Fitting a nanobody to a four helix bundle protein

An aspartate on the target sits where two of the nanobody's loops meet it, touched by a stretch of backbone, an aromatic ring and an arginine. Beside it runs a patch of hydrophobic side chains bordered by charged ones. The target is a four helix bundle protein from Candidatus Kerfeldbacteria, and the binder is a nanobody (VHH) of 113 residues.

Target sequence: MKEFKNYKDLDIWKKSFAFGLMIFDLCKKIPDNSVNRVLINQIIRSVTSIAGNIAEGSGASTKKDFINYLNNARKSAIETDNWRVFIFKTNQIASSSKEMLKAKSEEIIRILTTIIKNSKK

Starting binder: DVQLVESGGGLVQPGGSLRLSCAASESISNFLSLAWYRQGPGEQRELVAVITVFDDTDYADSVKGRFTISRDNAKNMVYLLMSNLRPEDTAVYYCNRLDAEPWGQGTQVTVSS

Predicted starting complex, target first:
């Protein structure tokens, strides 16, 4: 497999990074209490791991290794979606923000799932 | 902002062929997968064909053996070669990355006698 020029050129990295920043903004808006501190800690770790795994994978020298990093990114995206659901159910969030974050989360998971699925063939 | 612009649609008789083109505003190697979708009158948009950055391809069952997706990285182009066209292939065809937003205007394919 060819190495990618720069992980920042990958559209999925850009989307995952931007999603992470949106999650940071969400975390700043919810009340500071003991339950939310746990959720914030968990979602920040998982959402940053999405872009982190994509960036690390961009340096892979084989297709197999690259796909393995993308699978780790997908697992982190699914975990982030889990924490998003917890935050949405336990906090007051504007409807438009909920729809936007949900759509972005599902989009990232779909992109990663599709490349992994089609590359196992 | 990435733009993907579809072209090459038209009116064709059943059994005919068309090649759709999709011009990208940036390097198509930046996307893990690119796809063609279609939307018939009153129908939901459906995935027709996928090509990955590794040139792996997949197709909807309804078009397997008749449609071929390909890409040309040097020209920043994605293609859909459609053969043995049927009236049920009539739709607006869209090229997109799998993240789906926003959609372009598409290109109309009409298969009628």
């Amino acid at each position: 497999m060819k190495e990618f020029k720069n992980y920042k050129d990958l559209d999925i990295w850009k989307k995952s990074f931007a999603f992470g920043l949106m999650i940071f903004d969400l975390c700043k808006k919810i009340p500071d209490n003991s339950v939310n501190r746990v959720l914030i800690n968990q979602i920040i770790r998982s959402v940053t791991s999405i872009a982190g795994n994509i960036a690390e994978g961009s340096g892979a020298s084989t297709k197999k290794d690259f796909i393995n990093y993308l699978n780790n990114a997908r697992k982190s995206a699914i975990e982030t979606d889990n924490w998003r659901v917890f935050i949405f159910k336990t906090n007051q969030i504007a409807s438009s923000s909920k729809e936007m974050l949900k759509a972005k989360s599902e989009e990232i998971i779909r992109i990663l799932t599709t490349i992994i699925k089609n590359s196992k063939k | 902002d990435v733009q993907l612009v579809e072209s090459g649609g038209g009116l064709v008789q059943p059994g005919g062929s068309l090649r759709l083109s999709c011009a990208a505003s940036e390097s198509i190697s930046n996307f893990l997968s690119l796809a063609w979708y279609r939307q018939g009158p009153g129908e939901q948009r459906e995935l027709v064909a996928v090509i990955t950055v590794f040139d792996d391809t997949d197709y909807a069952d309804s078009v397997k053996g008749r449609f071929t997706i390909s890409r040309d990285n040097a020209k920043n182009m994605v293609y859909l070669l459609m053969s043995n066209l049927r009236p049920e292939d009539t739709a607006v065809y869209y090229c997109n990355r799998l993240d789906a937003e926003p959609w372009g205007q598409g290109t109309q394919v009409t298969v009628s006698s």

That aspartate is the target's Asp11, and its partners are the binder's Asn30 and Phe31 in CDR1 and Arg97 in CDR3. The binder's Leu32 lies on the hydrophobic patch, while CDR2 reaches the target's Phe4, Lys63, Phe66 and last helix. Each step makes one or two script-chosen swaps in the best design so far. All structures and changes in binding here are computed predictions, not measurements.

Step 1. Against the starting design, the E26Y+D56N variant loses heavily on predicted affinity. The binder's Glu26 in CDR1 has no steady target contact, whereas its Asp56 in CDR2 forms a salt bridge with the target's Lys63 and rests against Asn118 and Ser119. The variant cannot be placed on the target with confidence. Losing the salt bridge is a plausible cause, though this step cannot separate the two swaps.

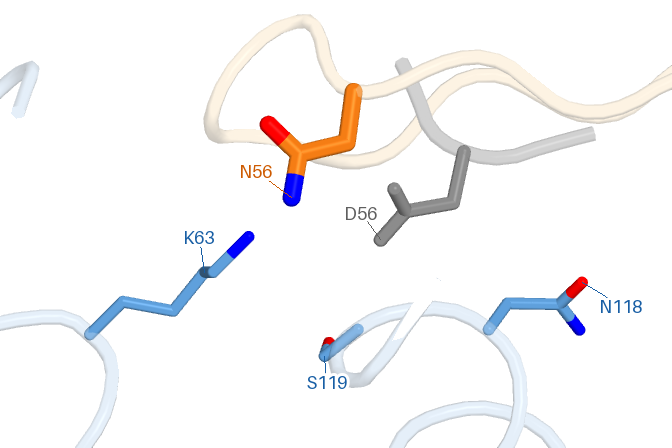
The D56N swap beside the target's Lys63, Asn118 and Ser119, with the old side chain gray, the new one orange and target residues blue. In every panel, a dashed line is a polar contact in that particular model; the text goes by what most predictions agree on, which may be fewer bonds.

Step 2. If the binder is edited by V50G+V53F, it is expected to bind the target less strongly. Both valines belong to CDR2, where Val50 grazes the target's Thr114 and Asn118, and Val53 leans on its Phe4. No reliable pose emerges for the variant. Glycine may remove support from the loop, or phenylalanine may be too bulky for the space.

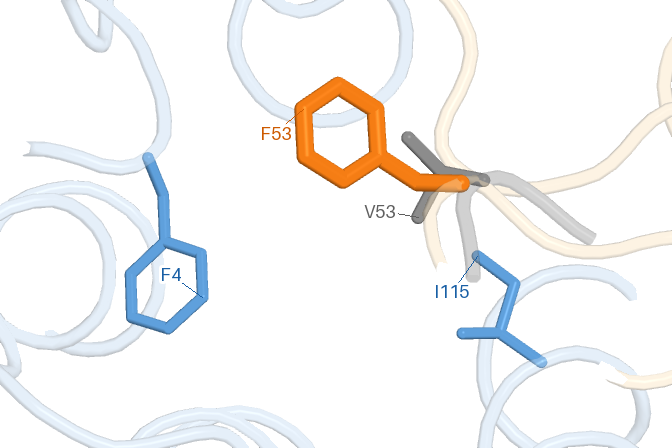
The V53F swap with the target's Phe4 and Ile115.

Step 3. The modelled interaction of the V53G variant is far weaker than that of the starting design. Glycine removes the side chain that meets the target's Phe4, and the binder's placement becomes uncertain. Since this swap comes alone, it suggests that position 53 needs a side chain, whether for hydrophobic contact or to restrain the loop.

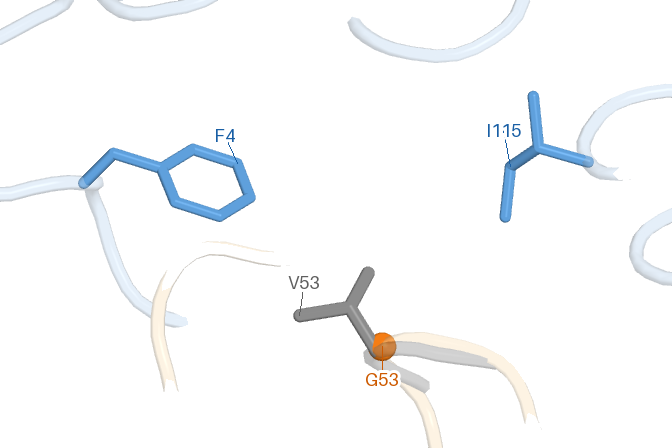
The V53G variant laid onto the earlier design's pose, near the target's Phe4 and Ile115.

Step 4. Given S33T, the binder is predicted to bind the target about as well as before. Its Ser33 in CDR1 only brushes the target's Thr114 and Ile115, and threonine does the same. The added methyl group appears to find nothing useful, and the starting design stays in place.

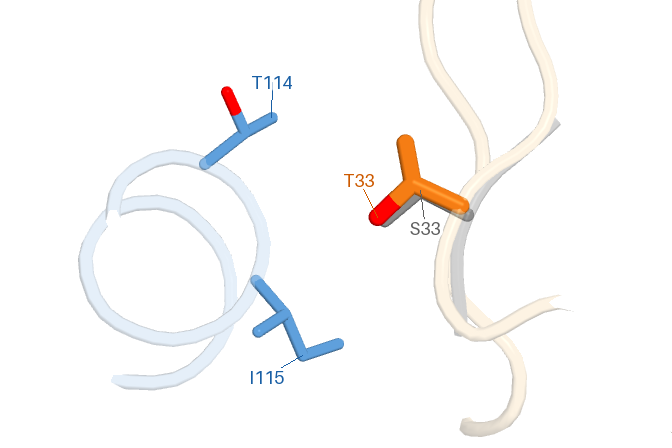
The S33T swap with the target's Thr114 and Ile115.

Step 5. Against the starting design, the D55F variant wins on predicted affinity. Neither aspartate nor phenylalanine at this CDR2 position touches the target steadily, so the contacts do not explain the gain. An indirect effect on the loop's shape or charge is possible. D55F is carried forward in the best design so far.

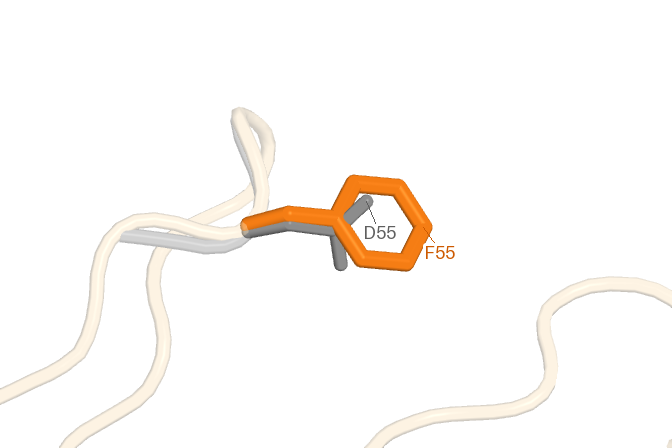
The D55F swap, with no target residue close enough to be drawn.

Step 6. If this new binder is edited by S33T, it is expected to bind far less strongly. Its Ser33 still skims the target's Thr114 and Ile115, but the threonine variant now has no dependable pose. The contacts offer no reason for the difference from step 4. A swap that looks neutral in one design may not stay neutral in the next, and serine is kept.

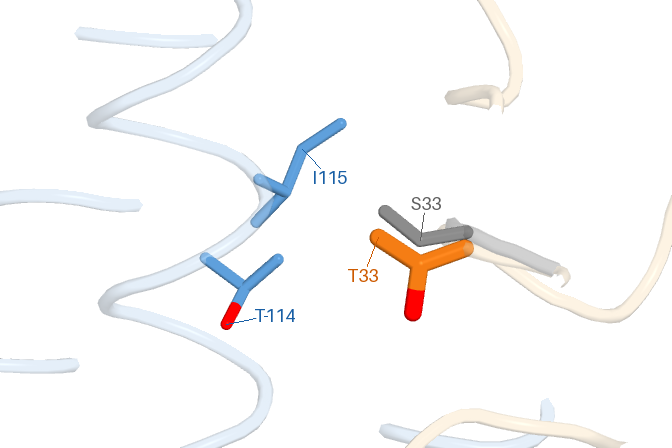
The S33T swap shown beside the target's Thr114 and Ile115.

Step 7. The computed interaction of the R97I variant loses a great deal of strength against the best design so far. The binder's Arg97 forms a salt bridge with the target's Asp11, while also lying near the like charge of Lys15. Isoleucine removes both the attraction and the repulsion, and the complex can no longer be modelled confidently. The salt bridge seems to be worth more than the nearby lysine costs, and Arg97 stays.

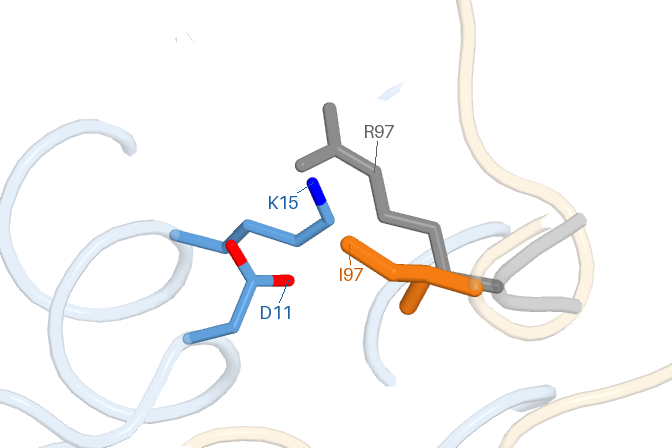
The R97I swap with the target's Asp11 and Lys15.

Step 8. Given V53I+A100L, the binder is predicted to bind the target better. In the best design so far, Val53 only grazes the target's Ile115, whereas the larger Ile53 reaches Phe4. In CDR3, Ala100 hardly meets the target's Glu107, but Leu100 lies against both Glu107 and Lys15, whose carbon stems can offer hydrophobic surface despite their charged tips. The binder's Leu32 also trades the target's Phe66 and Leu70 for Ile111, and Arg97 is no longer close to Lys15. Fuller packing probably helps, though neither swap can take the credit alone. Both are carried forward with D55F.

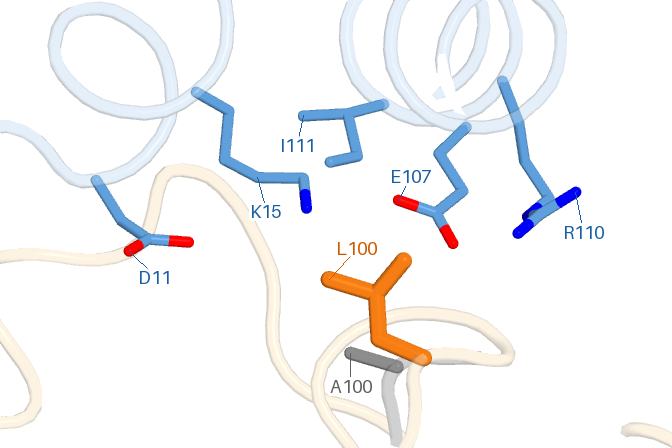
The A100L swap with the target's Asp11, Lys15, Glu107, Arg110 and Ile111.

Step 9. Against the best design so far, the T52S+L100N variant loses by a wide margin on predicted affinity. Ser52 in CDR2 keeps threonine's contact with the target's Ile115, while Asn100 exchanges leucine's packing for a hydrogen bond to the target's Lys15. The binder's Leu32 leaves Ile111 and gains a backbone hydrogen bond to Asp11. Its Leu98 and Asp99 lose their backbone hydrogen bonds to the target's Arg110, although Asp99 gains a salt bridge there. The new polar contacts apparently fail to repay what is lost, and both swaps are dropped.

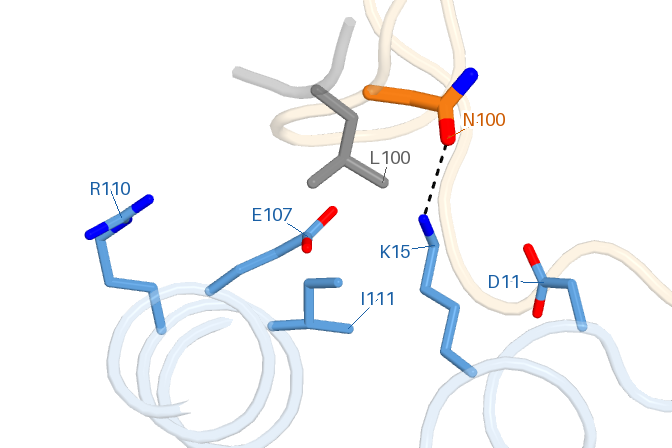
The L100N swap with the target's Asp11, Lys15, Glu107, Arg110 and Ile111.

Step 10. Edited by D56T+R97G, the binder is expected to hold the target much less strongly. The swaps remove the charges that pair its Asp56 with the target's Lys63 and its Arg97 with the target's Asp11. No trustworthy pose remains. This fits step 7, although it does not reveal how much each swap costs.

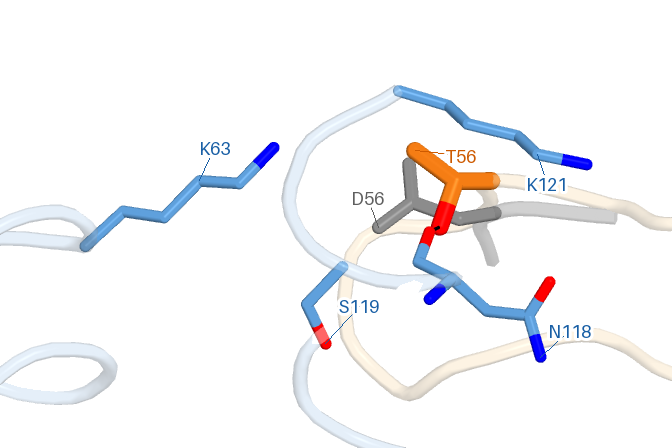
The D56T swap with the target's Lys63, Asn118, Ser119 and Lys121.

Step 11. The modelled interaction of the D56N variant falls far short of the best design so far. The binder's Asp56 pairs with the target's Lys63 and touches Asn118, and with asparagine the docking becomes uncertain. This isolates a swap from step 1. Asparagine has nearly the same size and shape as aspartate, so the negative charge is probably what matters here.

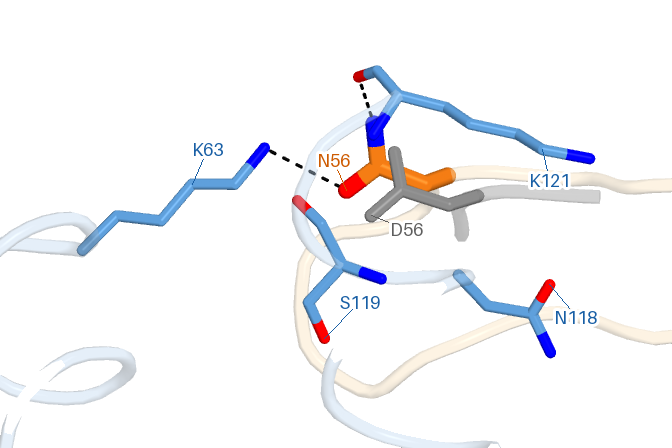
The D56N swap with the target's Lys63, Asn118, Ser119 and Lys121.

Step 12. Given D58N+D99Y, the binder is predicted to bind far worse. Its Asp58 in CDR2, paired with the target's Lys121 at the start, now only brushes Asn118. Its Asp99 in CDR3 rests against the target's Arg110 and makes a backbone hydrogen bond to it. The variant has no reliable placement. Both swaps remove negative charge near a basic stretch of the target, and tyrosine adds bulk, so there are several possible causes.

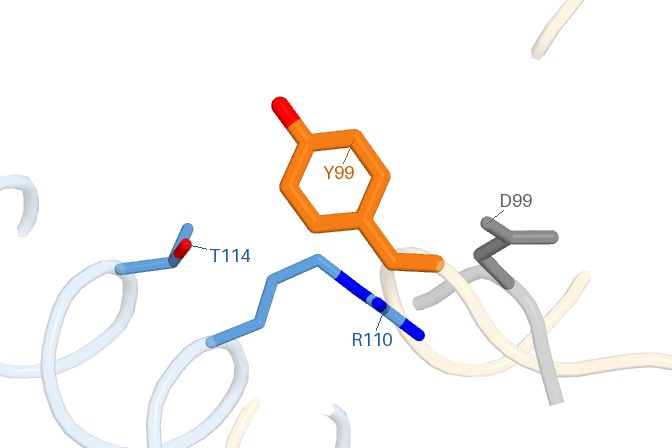
The D99Y swap with the target's Arg110 and Thr114.

Step 13. Against the best design so far, the D58S variant loses badly on predicted affinity. Serine makes a hydrogen bond to the target's Asn118, which aspartate only grazes. However, the binder's Asp56 loses its contact with Asn118, Leu100 comes away from the target's Lys15, and Arg97 again sits near that lysine's positive charge. A local hydrogen bond may thus come at the price of a poorer fit across the interface.

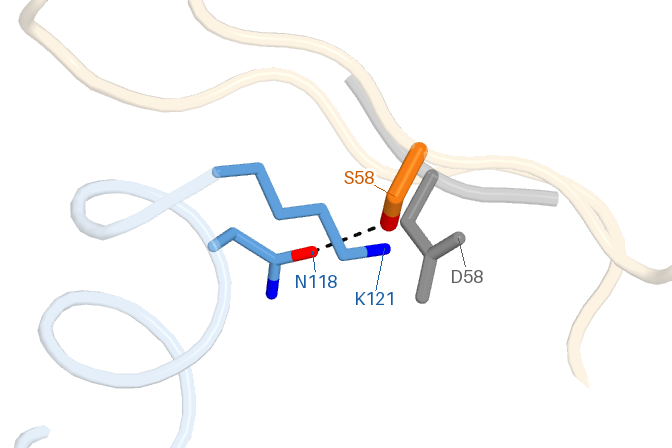
The D58S swap with the target's Asn118 and Lys121.

Step 14. If the binder is edited by F31L+L100D, it is expected to bind much more weakly. Its Phe31 lies against the target's Asp11, and its Leu100 against Lys15 and Glu107. The variant's pose is uncertain. Aspartate at position 100 would give up hydrophobic contact and might repel Glu107, which is consistent with step 9, but losing the ring at position 31 could also contribute.

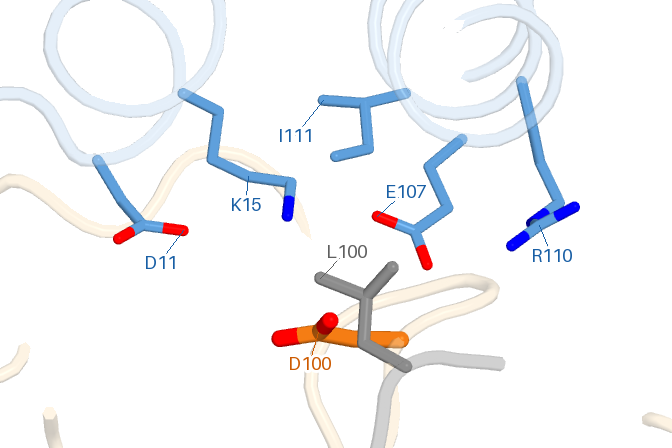
The L100D swap laid onto the earlier design's pose, with the target's Asp11, Lys15, Glu107, Arg110 and Ile111.

Step 15. The computed interaction of the N30Y+D56S variant weakens sharply against the best design so far. The binder's Asn30 touches the target's Asp9 and shares a backbone-to-backbone hydrogen bond with Asp11. Tyrosine could in principle keep that bond, but there is no dependable pose to show whether it does. Serine cannot form Asp56's salt bridge with the target's Lys63, and step 11 suggests that this alone could explain the drop.

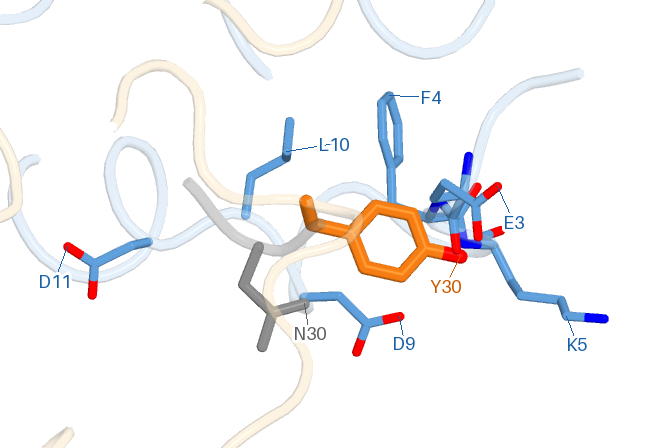
The N30Y swap laid onto the earlier design's pose, with the target's Glu3, Phe4, Lys5, Asp9, Leu10 and Asp11.

Step 16. Given F54Y, the binder is predicted to bind the target far worse. Its Phe54 in CDR2 nestles among the target's Lys63, Phe66, Ile67 and Ile115. Tyrosine adds only a hydroxyl group, yet the variant cannot be docked with confidence. This largely hydrophobic pocket probably lacks either the room or a hydrogen-bond partner for it.

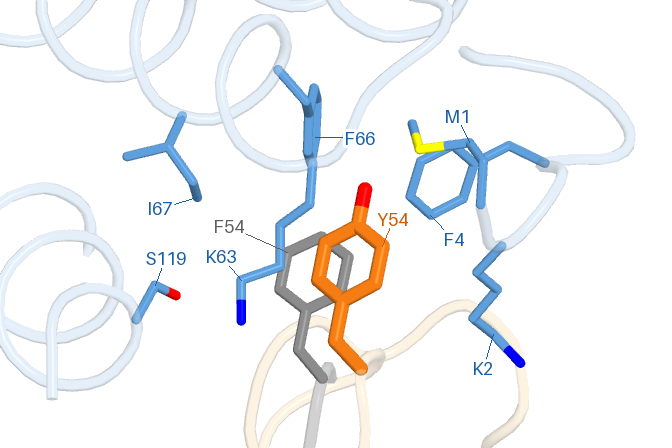
The F54Y swap with target residues including Phe4, Lys63, Phe66, Ile67 and Ser119.

Step 17. Against the best design so far, the L32E+F54S variant loses heavily on predicted affinity. The binder's Leu32 sits on the target's Ile12, Ile111 and Ile115, and Phe54 fills the neighbouring pocket. No convincing pose is found for the variant. Glutamate would put a charge among isoleucines and serine would leave the pocket mostly empty, so either could be responsible.

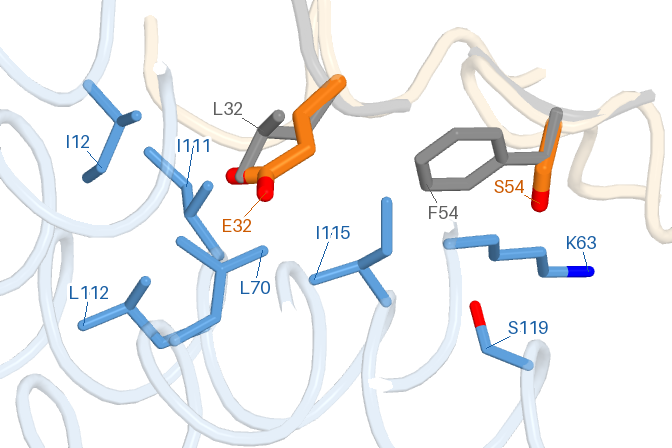
The L32E+F54S variant laid onto the earlier design's pose, with target residues including Ile12, Lys63, Leu70, Ile111 and Ile115.

The best design overall is the one from step 8, carrying V53I+D55F+A100L. It is predicted to bind far better than the start, and its modelled interface is moderately confident.

Final binder: DVQLVESGGGLVQPGGSLRLSCAASESISNFLSLAWYRQGPGEQRELVAVITIFFDTDYADSVKGRFTISRDNAKNMVYLLMSNLRPEDTAVYYCNRLDLEPWGQGTQVTVSS

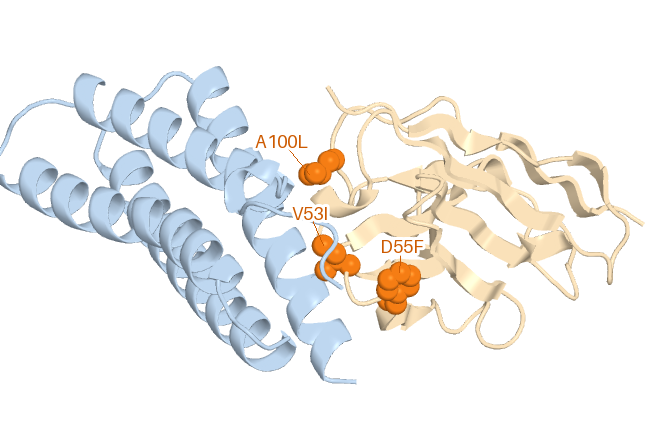
The whole final complex, with the target pale blue, the binder pale orange and the side chains that differ from the start as orange spheres.

So what does this target want from a binder? The predictions favor a hydrophobic centre, with the binder's Leu32 on the target's isoleucines, Phe54 beside Phe66 and Ile67, and a branched aliphatic residue such as Ile53 against Phe4. The binder's Thr52 and Leu98 extend that packing along the last helix, and Leu100 covers the target's Lys15 and Glu107, though position 100 is never changed alone. Phenylalanine is also preferred to aspartate at binder position 55, without a direct contact to explain it.

Around that centre, the predictions favor matched charges, with the binder's Asp56 facing Lys63 and its Arg97 facing Asp11. They also favor keeping the binder's Asp58, and the best design retains Asn30 and Phe31 against Asp11 and the CDR3 backbone hydrogen bonds to the target's Arg110. The swaps to avoid are those that remove either salt bridge, put glycine at position 53, add a hydroxyl to Phe54, or trade packing for a polar contact. Even threonine for the binder's Ser33 is neutral at best.